Substitutions in an antibody Fv modelled against a DUF1330 protein

The target was a DUF1330 domain-containing protein from Alphaproteobacteria, and the sequence used may represent one domain of it.

Target sequence: MAAYVIVDSHIKNLEGMQEYIDKVGATLQPHGGQPIIAGTNIEIVEGDWNPNRVVVVQFPSMDAAKAWYNSPAYQEILPIRTANTDDKVILVEGL

The binder was an antibody Fv with a heavy chain (HC) and a light chain (LC).

Starting sequences: VH: QVQLVQSGAEVKKPGSSVKVSCKASGYSFTSSKTHWVRQAPGQGLEWMGWIDPGKDKTQYNEKFKGRVTITADKSTSTAYMELSSLRSEDTAVYYCARLEEVETYWGQGTTVTVSS VL: DIQMTQSPSSLSASVGDRVTITCKASQNIYDLFAWYQQKPGKAPKSLISSVSPSFSGVPSRFSGSGSGTDFTLTISSLQPEDFATYFCQQLLTSLWTFGQGTKVEIK

The two are predicted to dock like this:
């Protein structure tokens, strides 16, 4: 069962984020993480929510996604993202 | 609100050096990098390097490494770019730029003319 | 280094025309790109960024699209004030690289 990390991303400081963006791909590779959605071209069809920039990263399993999030390599760069964004992050198992 | 004000135009001889200043206001000088980008007449934008005064780091485009030095003075919120061993092909408009939040702000440009 | 290759280098169009400018990255940069407008004698100005839904003062006729390596700037109905040179930039790294520019001339 694939799993998905879903982010509603609110970047406060893009240049502060560039180090994270530059490094995050290398943290994803060992765990099979694949970015499949990223953008601000969002249409609110219904409901009272206000996403800004949506990012979706696909993983081969929930275990892979959790291993990535808790990995030393990702944890080292995570503070860069939290310092420069007001991101909301969830992890969702696929069908 | 973010404002980058550069020093005035310069006319230089080949073999000399030029130092261009860029004073930032409206945001914390140490919260982001100051980039230097040049544009020769009729040409595109060429990135030269950046300084991050908050982290005391620089990075240079390899094309200019050895001739370019980028520095900053935190007390005056001013970045500097010095280009040495000037050649006629260094004639260009030199810009400082800062990516503040999600938008890039540019200085007004400093024309450097290198001629005998 | 991530190279950005922009086309065309110049174009001429009439007011009201739909104009398309393309930019190709030398590697996958996901959605991480920006477009700038530069008028003669002026510094570049941020026009579109993939990490922000809009910039203040940018008319809705400007739109950006693409992902991976291929990106497009569209001006849906060209206006006289859109005479300018347009540049793309990758946002993946702090080693800034730009497309070579597209000069748009209004007939």
């Amino acid at each position: 069962m694939a799993a998905y990390v879903i982010v509603d991303s609110h970047i406060k400081n893009l240049e502060g984020m560039q180090e994270y963006i530059d490094k995050v791909g290398a943290t994803l590779q060992p765990h099979g993480g694949q970015p499949i959605i990223a953008g601000t071209n969002i249409e609110i069809v219904e409901g009272d929510w206000n996403p800004n920039r949506v990012v979706v990263v696909q993983f081969p399993s929930m275990d892979a996604a959790k291993a990535w999030y808790n990995s030393p390599a990702y944890q080292e760069i995570l503070p860069i993202r939290t310092a420069n964004t007001d991101d909301k992050v969830i992890l969702v198992e696929g069908l | 609100q973010v404002q980058l004000v550069q020093s005035g135009a310069e006319v230089k001889k080949p073999g000399s050096s030029v130092k261009v200043s860029c004073k930032a206001s409206g945001y914390s000088f140490t919260s982001s990098k100051t980039h230097w980008v040049r544009q020769a007449p009729g040409q595109g934008l060429e990135w030269m390097g950046w300084i991050d005064p908050g982290k005391d780091k620089t990075q240079y485009n390899e094309k200019f490494k050895g001739r370019v030095t980028i520095t900053a003075d935190k007390s005056t919120s001013t970045a500097y770019m010095e280009l040495s061993s000037l050649r006629s092909e260094d004639t260009a408009v030199y810009y400082c730029a800062r990516l503040e939040e999600v938008e890039t702000y540019w200085g007004q440009g400093t024309t450097v003319t290198v001629s005998s | 280094d991530i190279q950005m290759t922009q086309s065309p280098s110049s174009l001429s169009a009439s007011v009201g025309d739909r104009v398309t400018i393309t930019c190709k990255a030398s590697q996958n940069i996901y959605d991480l790109f920006a477009w700038y407008q530069q008028k003669p004698g002026k510094a570049p100005k941020s026009l579109i960024s993939s990490v922000s839904p809009s910039f203040s003062g940018v008319p809705s006729r400007f739109s950006g699209s693409g992902s991976g390596t291929d990106f497009t700037l569209t001006i849906s109905s060209l206006q006289p004030e859109d005479f300018a040179t347009y540049f793309c930039q990758q946002l993946l790294t702090s080693l800034w690289t730009f497309g070579q520019g597209t000069k748009v001339e209004i007939k």

Numbering is sequential along each chain and follows no antibody scheme. Binder residues carry an HC or LC label, and unlabelled residues belong to the target. The site comprised a helical face bearing Leu14, Glu15, Gln18 and Ile21, together with the strand residues Ile11, Pro35, Ala38, Gly39 and Arg53. Initially, the HC lay against Ile11, Leu14 and Glu15, while the LC reached from Leu14 along the helix and across to Pro35 and Arg53. All structures and outcomes below are a structural model's predictions, plausible but not verified by measurement. Each mutant was made from, and compared with, the current lead, which at first was the starting design.

(1) HC E101D + LC L91Y was far inferior by the score. In the lead, HC Glu101 in CDR-H3 formed a main-chain hydrogen bond with Leu14, while LC Leu91 in CDR-L3 rested against Leu14 and hydrogen-bonded to Gln18 through its backbone. The mutant could not be placed reliably on the target. A bulky tyrosine may have crowded Leu14, or the shorter aspartate may have disturbed the loop.

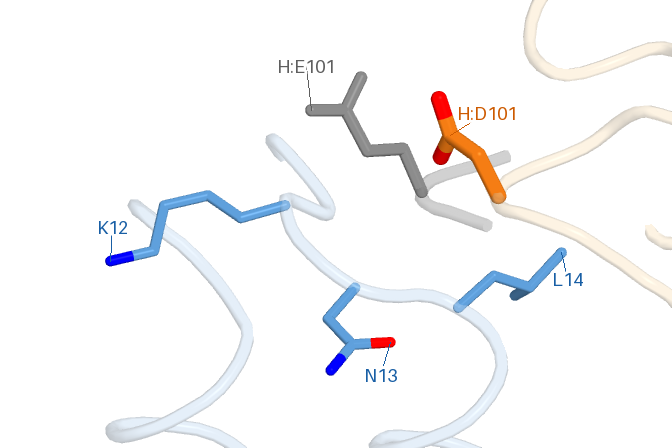
HC E101D beside Lys12, Asn13 and Leu14, with the old side chain in gray, the new one in orange and the target's residues in blue. In every panel, a dashed line is a polar contact in that particular model; some don't hold up in repeat predictions, and the text doesn't count them.

(2) HC V102F + LC S50V left the score essentially unchanged. The larger HC Phe102 kept the valine's contact with Ile11 and also reached Leu14. In CDR-L2, LC Val50 made a backbone hydrogen bond to Thr40, which the serine had only grazed. These and other gains may have been offset by the loss of backbone bonds to Leu14 and Glu15 and of the salt bridge between HC Lys55 and Glu19.

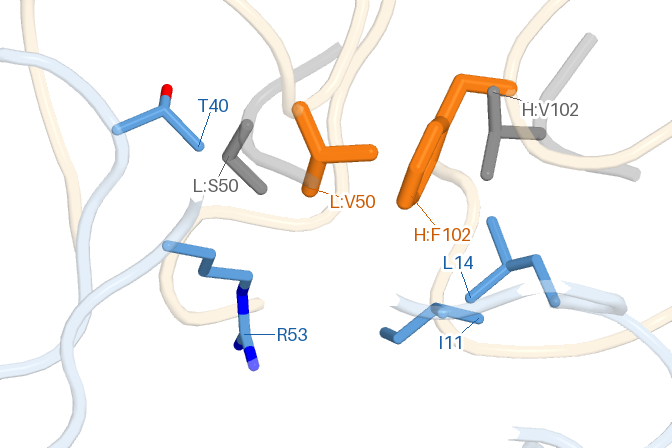
HC V102F + LC S50V with Ile11, Leu14, Thr40 and Arg53.

(3) With HC S32F + LC L91I, the modelled interface neither improved nor deteriorated. HC residue 32 in CDR-H1 stayed peripheral, brushing Asn13 instead of Glu15. LC Ile91, similar in size to leucine, remained against Leu14 but lost the bond to Gln18, which the backbone of LC Ser94 took up. The Glu19 salt bridge and the backbone bond to Glu15 were again lost.

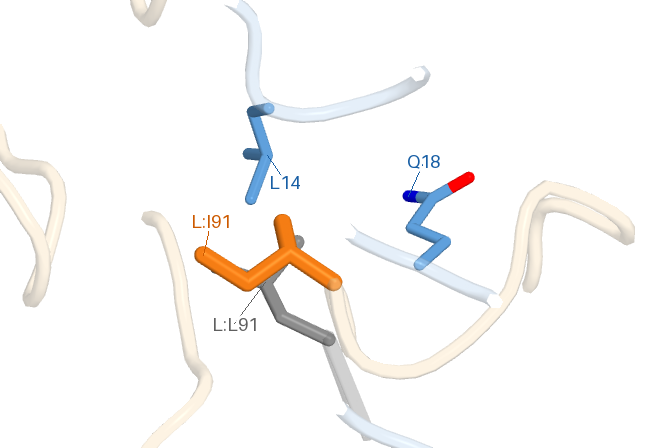
LC L91I with Leu14 and Gln18.

(4) LC V51K + LC L92Y proved inferior by the score. LC Val51 in CDR-L2 had lain loosely near Ile11, Leu14 and Arg53, whereas the lysine only skimmed Asn52. Hydrophobic and positively charged neighbours would be expected to suit lysine poorly. LC Tyr92 made firmer contact with Ile21 than the leucine had, but the main-chain bond from HC Glu101 to Leu14 and the Glu19 salt bridge disappeared.

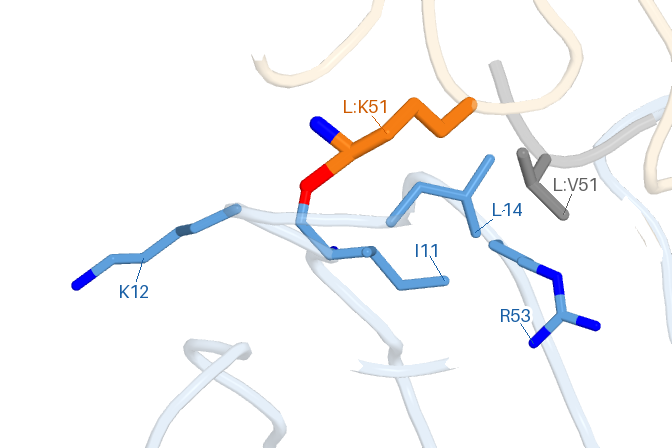
LC V51K with Ile11, Lys12, Leu14 and Arg53.

(5) LC L32D + LC L92Y caused the modelled interface to deteriorate sharply, leaving no dependable binding geometry. LC Leu32 in CDR-L1 had covered Ile21, and LC Leu92 had sat lightly against Gln18, Ile21 and Asp22. Placing a carboxylate against Ile21 probably carried a desolvation cost. The tyrosine, shared with mutant 4, may also have contributed.

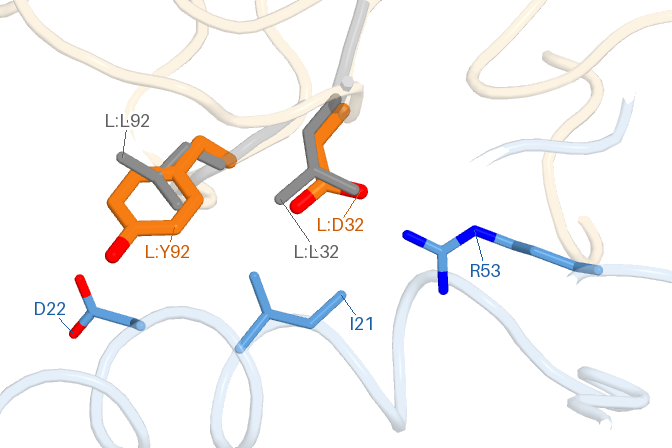
LC L32D + LC L92Y laid onto the earlier design's pose, with Ile21, Asp22 and Arg53.

(6) LC V51A + LC T93N was inferior by the score. The smaller LC Ala51 settled against Ile11 and Leu14 and made a backbone bond to Asn52. LC Asn93 made one to Gln18, which the threonine had scarcely contacted. Around Glu15, however, HC Lys33 exchanged its packing and backbone bond for a salt bridge, and a hydrogen bond from LC Ser94 replaced that from HC His35. This rearrangement may have outweighed the local gains.

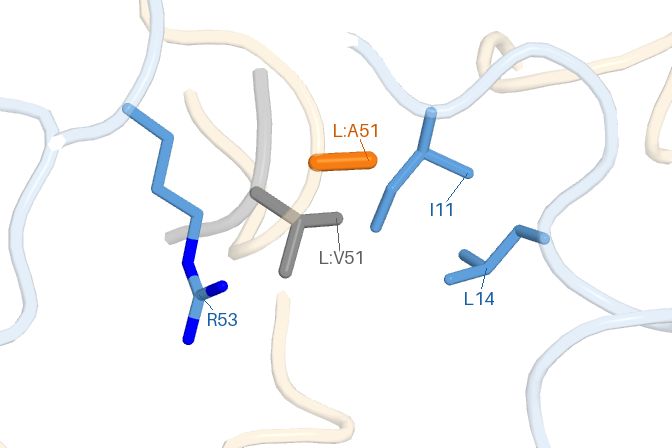
LC V51A with Ile11, Leu14 and Arg53.

(7) HC K33R + LC L91E scored level with the current lead. HC Arg33 in CDR-H1 preserved the positive charge, the packing against Glu15 and the backbone bond to it. LC Glu91 still contacted Leu14, presumably through its methylene groups, although its bond to Gln18 and the Glu19 salt bridge were lost. Position 91 thus appeared to tolerate even a charged side chain of moderate size.

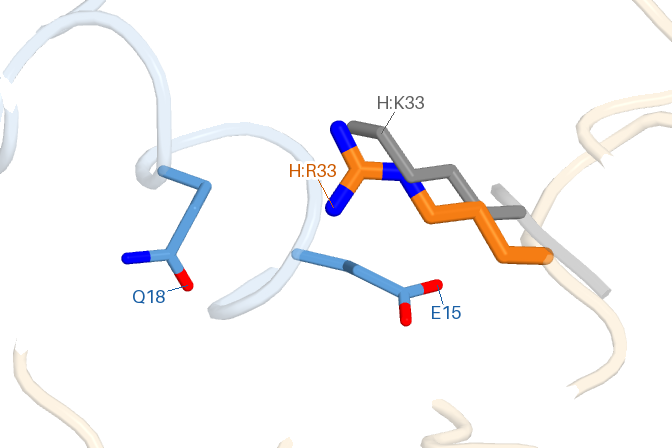
HC K33R with Glu15 and Gln18.

(8) For HC E101A + LC L91Y, the modelled interface deteriorated severely. As in mutant 1, both residues had contacted Leu14, and no trustworthy complex was obtained after their replacement. The shared tyrosine was a plausible cause, given that isoleucine and glutamate had been tolerated there. Both mutants also removed HC Glu101, however, so the two effects could not be separated.

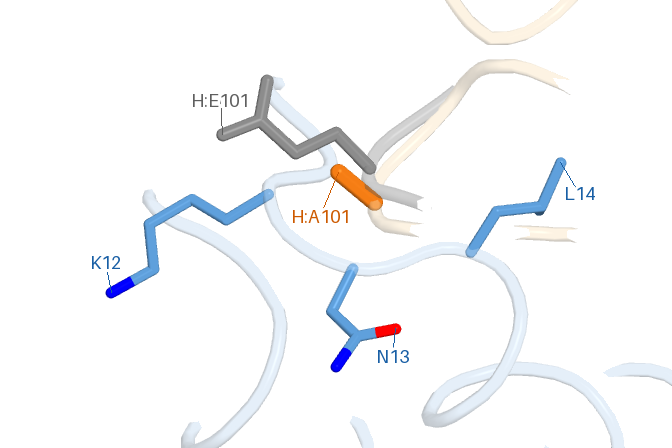
HC E101A with Lys12, Asn13 and Leu14.

(9) LC D31E + LC P53R made no appreciable difference to the score. In CDR-L1, LC Glu31 retained the aspartate's contact with Ala38 and salt bridge to Arg53, but not its hydrogen bond to the Gly39 backbone. In CDR-L2, where the proline had no persistent contact, LC Arg53 lay across Thr40, Ile42 and Asn52 and hydrogen-bonded to Asn50, Pro51 and Asn52. The Glu19 salt bridge was lost, and the wider footprint brought no net predicted benefit.

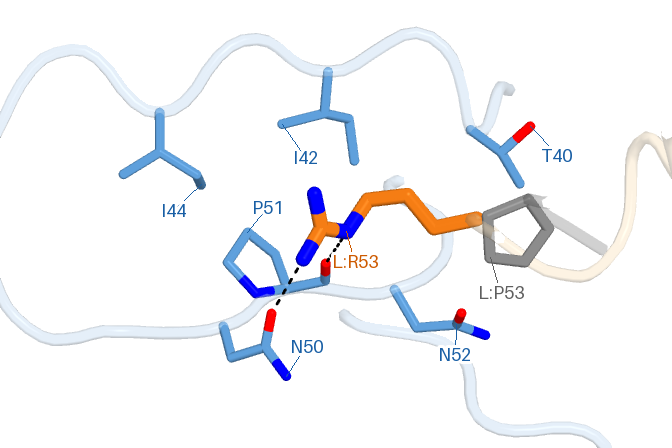
LC P53R with Thr40, Ile42, Ile44, Asn50, Pro51 and Asn52.

(10) LC D31Y + LC S94F was inferior to the current lead by the score. LC Tyr31 contacted Ala38 and Arg53, but offered only a neutral hydrogen bond in place of the salt bridge and lost the bond to Gly39. LC Phe94 in CDR-L3 pressed against Glu15 and Gln18, where the serine had only approached Gln18. HC Lys33 gained a salt bridge to Glu15, but HC His35 lost its bond to that residue, as in mutant 6. Either this loss or the missing charge opposite Arg53 could have been responsible.

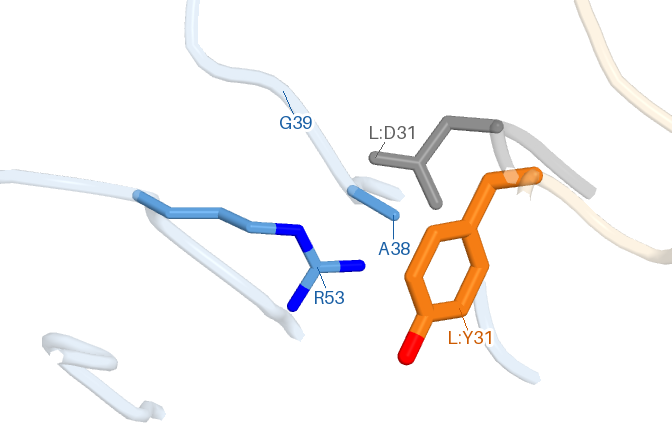
LC D31Y with Ala38, Gly39 and Arg53.

(11) LC T93L + LC S94D was markedly inferior by the score, and the position of the Fv became uncertain. Both original residues were small, polar and in light contact with Gln18, with LC Thr93 also near Asp22. The new aspartate may have been repelled by a helix carrying Glu15, Glu19 and Asp22, and leucine may have suited this polar surface poorly.

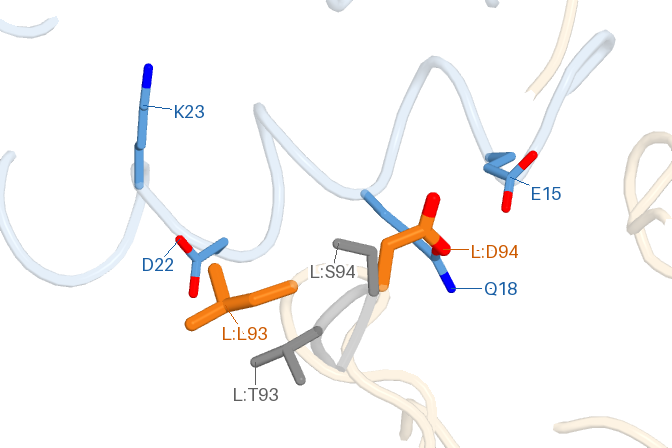
LC T93L + LC S94D laid onto the earlier design's pose, with Glu15, Gln18, Asp22 and Lys23.

(12) With HC L99I + LC Y30F, the modelled interface improved, and the mutant became the current lead. HC Ile99 in CDR-H3 lay against Leu14 and Glu15, as the leucine had, and LC Phe30 in CDR-L1 kept the tyrosine's contact with Pro35. The unchanged partners did not explain the gain. A better fit of the branched isoleucine, or removal of a hydroxyl beside the nonpolar proline, may have helped.

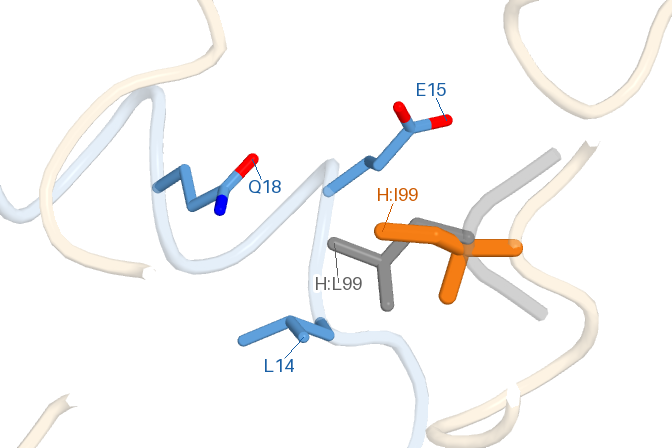
HC L99I with Leu14, Glu15 and Gln18.

(13) LC F30Q + LC L32S made the modelled interface deteriorate. LC Gln30 left Pro35 and hydrogen-bonded to the backbone of Ile21. LC Ser32 only grazed Ile21, a contact that was already light in this lead, and LC Asp31 no longer rested against Gly39. The polar side chains probably covered Pro35 and Ile21 less well than the hydrophobic ones they replaced.

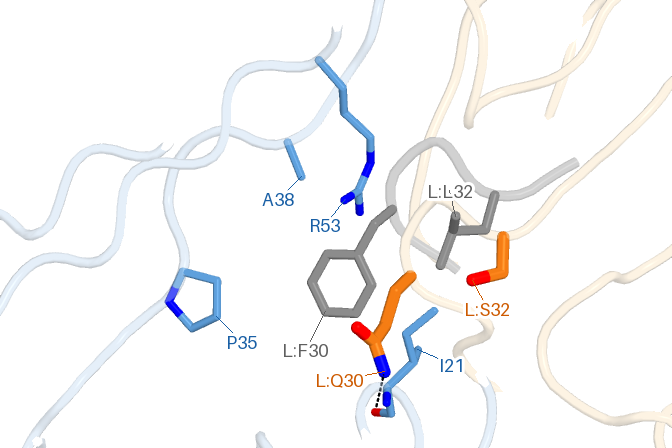
LC F30Q + LC L32S with Ile21, Pro35, Ala38 and Arg53.

(14) HC V102E + LC W96K was greatly inferior by the score and yielded no reliable docking arrangement. HC Val102 had rested on Ile11, a hydrophobic partner that had accepted phenylalanine but would be expected to disfavor a charge. LC Trp96 had no stable target contact. Because this CDR-L3 position commonly lies between the two variable domains, lysine there may have disturbed the Fv itself.

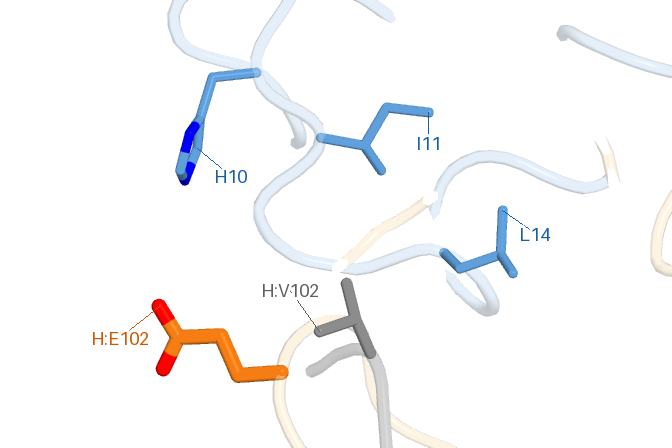
HC V102E with His10, Ile11 and Leu14.

(15) HC K33R + LC F30W was superior by the score and was carried forward as the current lead. HC Arg33 kept the lysine's packing and backbone bond at Glu15, LC Trp30 stayed on Pro35, and LC Leu92 gained a backbone bond to Gln18. The broader indole ring may have covered the proline more fully. Arginine had brought no net gain in mutant 7, but it had a different partner substitution there, so neither change could be credited alone.

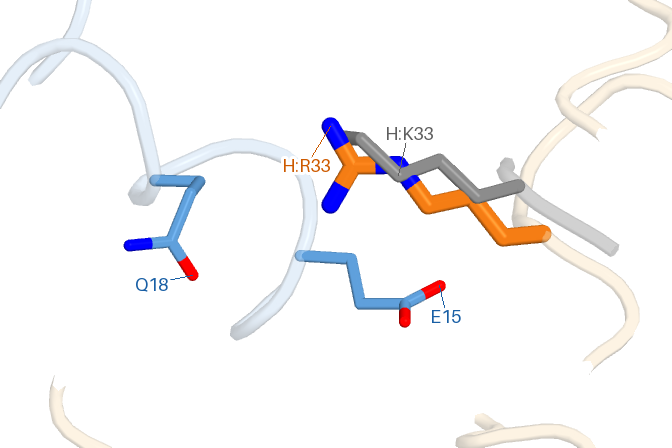
HC K33R with Glu15 and Gln18.

(16) LC S50L + LC T93S improved the modelled interface, and both substitutions entered the current lead. LC Leu50 kept the backbone bond to Thr40 that the serine had by then acquired, and LC Ser52 added another. LC Ser93, like the threonine, only brushed Gln18. The hydrogen bond from LC Asp31 to Gly39 and the contact between LC Val51 and Ile11 were lost. The pattern suggested a favorable shift of CDR-L2 toward the Thr40 loop.

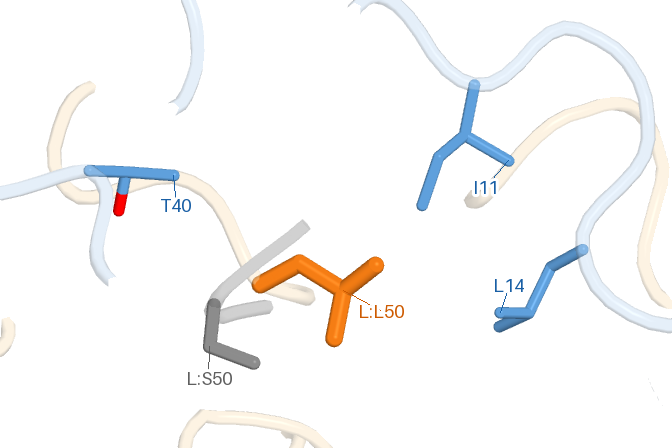
LC S50L with Ile11, Leu14 and Thr40.

(17) LC F33Y + LC L50S was inferior by the score. LC residue 33 made no lasting target contact as either aromatic, and LC Ser50 retained the backbone bond to Thr40. The contacts lost in mutant 16 returned, but HC Ser31 lost a backbone bond to Asn13, HC Glu101 left Lys12, and LC Leu32 loosened from Ile21. This was consistent with leucine at LC position 50 helping to seat the Fv, although the added tyrosine hydroxyl could also have been responsible.

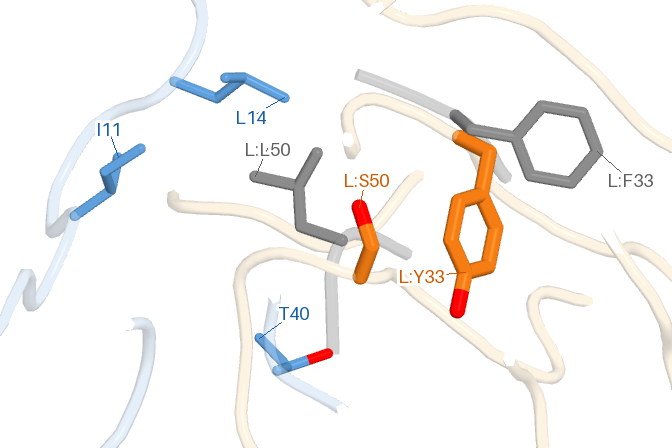
LC L50S + LC F33Y with Ile11, Leu14 and Thr40.

The best design overall was mutant 16, which carried HC K33R + HC L99I + LC Y30W + LC S50L + LC T93S relative to the start. It was far superior to the starting design by the score, and its interface was predicted with confidence.

Final sequences: VH: QVQLVQSGAEVKKPGSSVKVSCKASGYSFTSSRTHWVRQAPGQGLEWMGWIDPGKDKTQYNEKFKGRVTITADKSTSTAYMELSSLRSEDTAVYYCARIEEVETYWGQGTTVTVSS VL: DIQMTQSPSSLSASVGDRVTITCKASQNIWDLFAWYQQKPGKAPKSLISLVSPSFSGVPSRFSGSGSGTDFTLTISSLQPEDFATYFCQQLLSSLWTFGQGTKVEIK

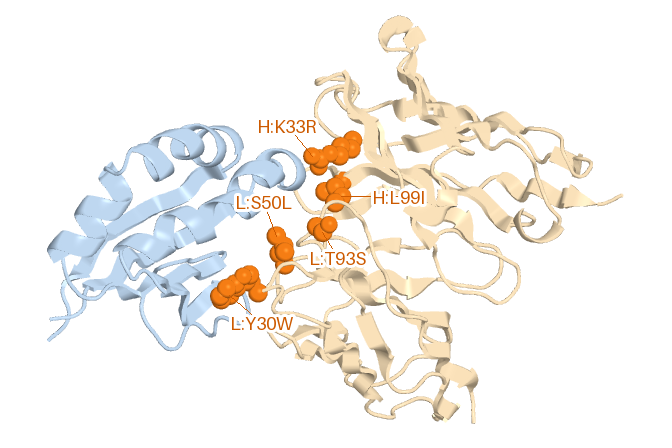
The whole final complex, with the target in pale blue, the binder in pale orange and the side chains that differ from the start as orange spheres.

The predictions favored hydrophobic cover for the target's nonpolar residues: an aromatic ring at LC 30 on Pro35, leucine at LC 32 on Ile21, an uncharged side chain such as valine at HC 102 on Ile11, and isoleucine at HC 99 with a medium-sized residue at LC 91 around Leu14. The charged anchors were Glu15, held by HC Arg33 and HC His35, and Arg53, paired with an acidic residue at LC 31. The Glu19 salt bridge appeared dispensable. Backbone bonds to Asn13, Leu14, Gln18 and Thr40 completed the interface, with glutamate retained at HC 101, leucine at LC 50 and small polar residues at LC 93 and 94.

Because substitutions were always tested in pairs, the features to avoid were less certain individually. The predictions disfavored mutants with charged or small polar residues facing Ile11 or Ile21, tyrosine at LC 91 or 92, an acidic or bulky residue at LC 94, or replacement of LC Val51 or LC Trp96. Additional contacts did not by themselves improve predicted binding, particularly when the hydrogen bond from HC His35 to Glu15 was lost in exchange.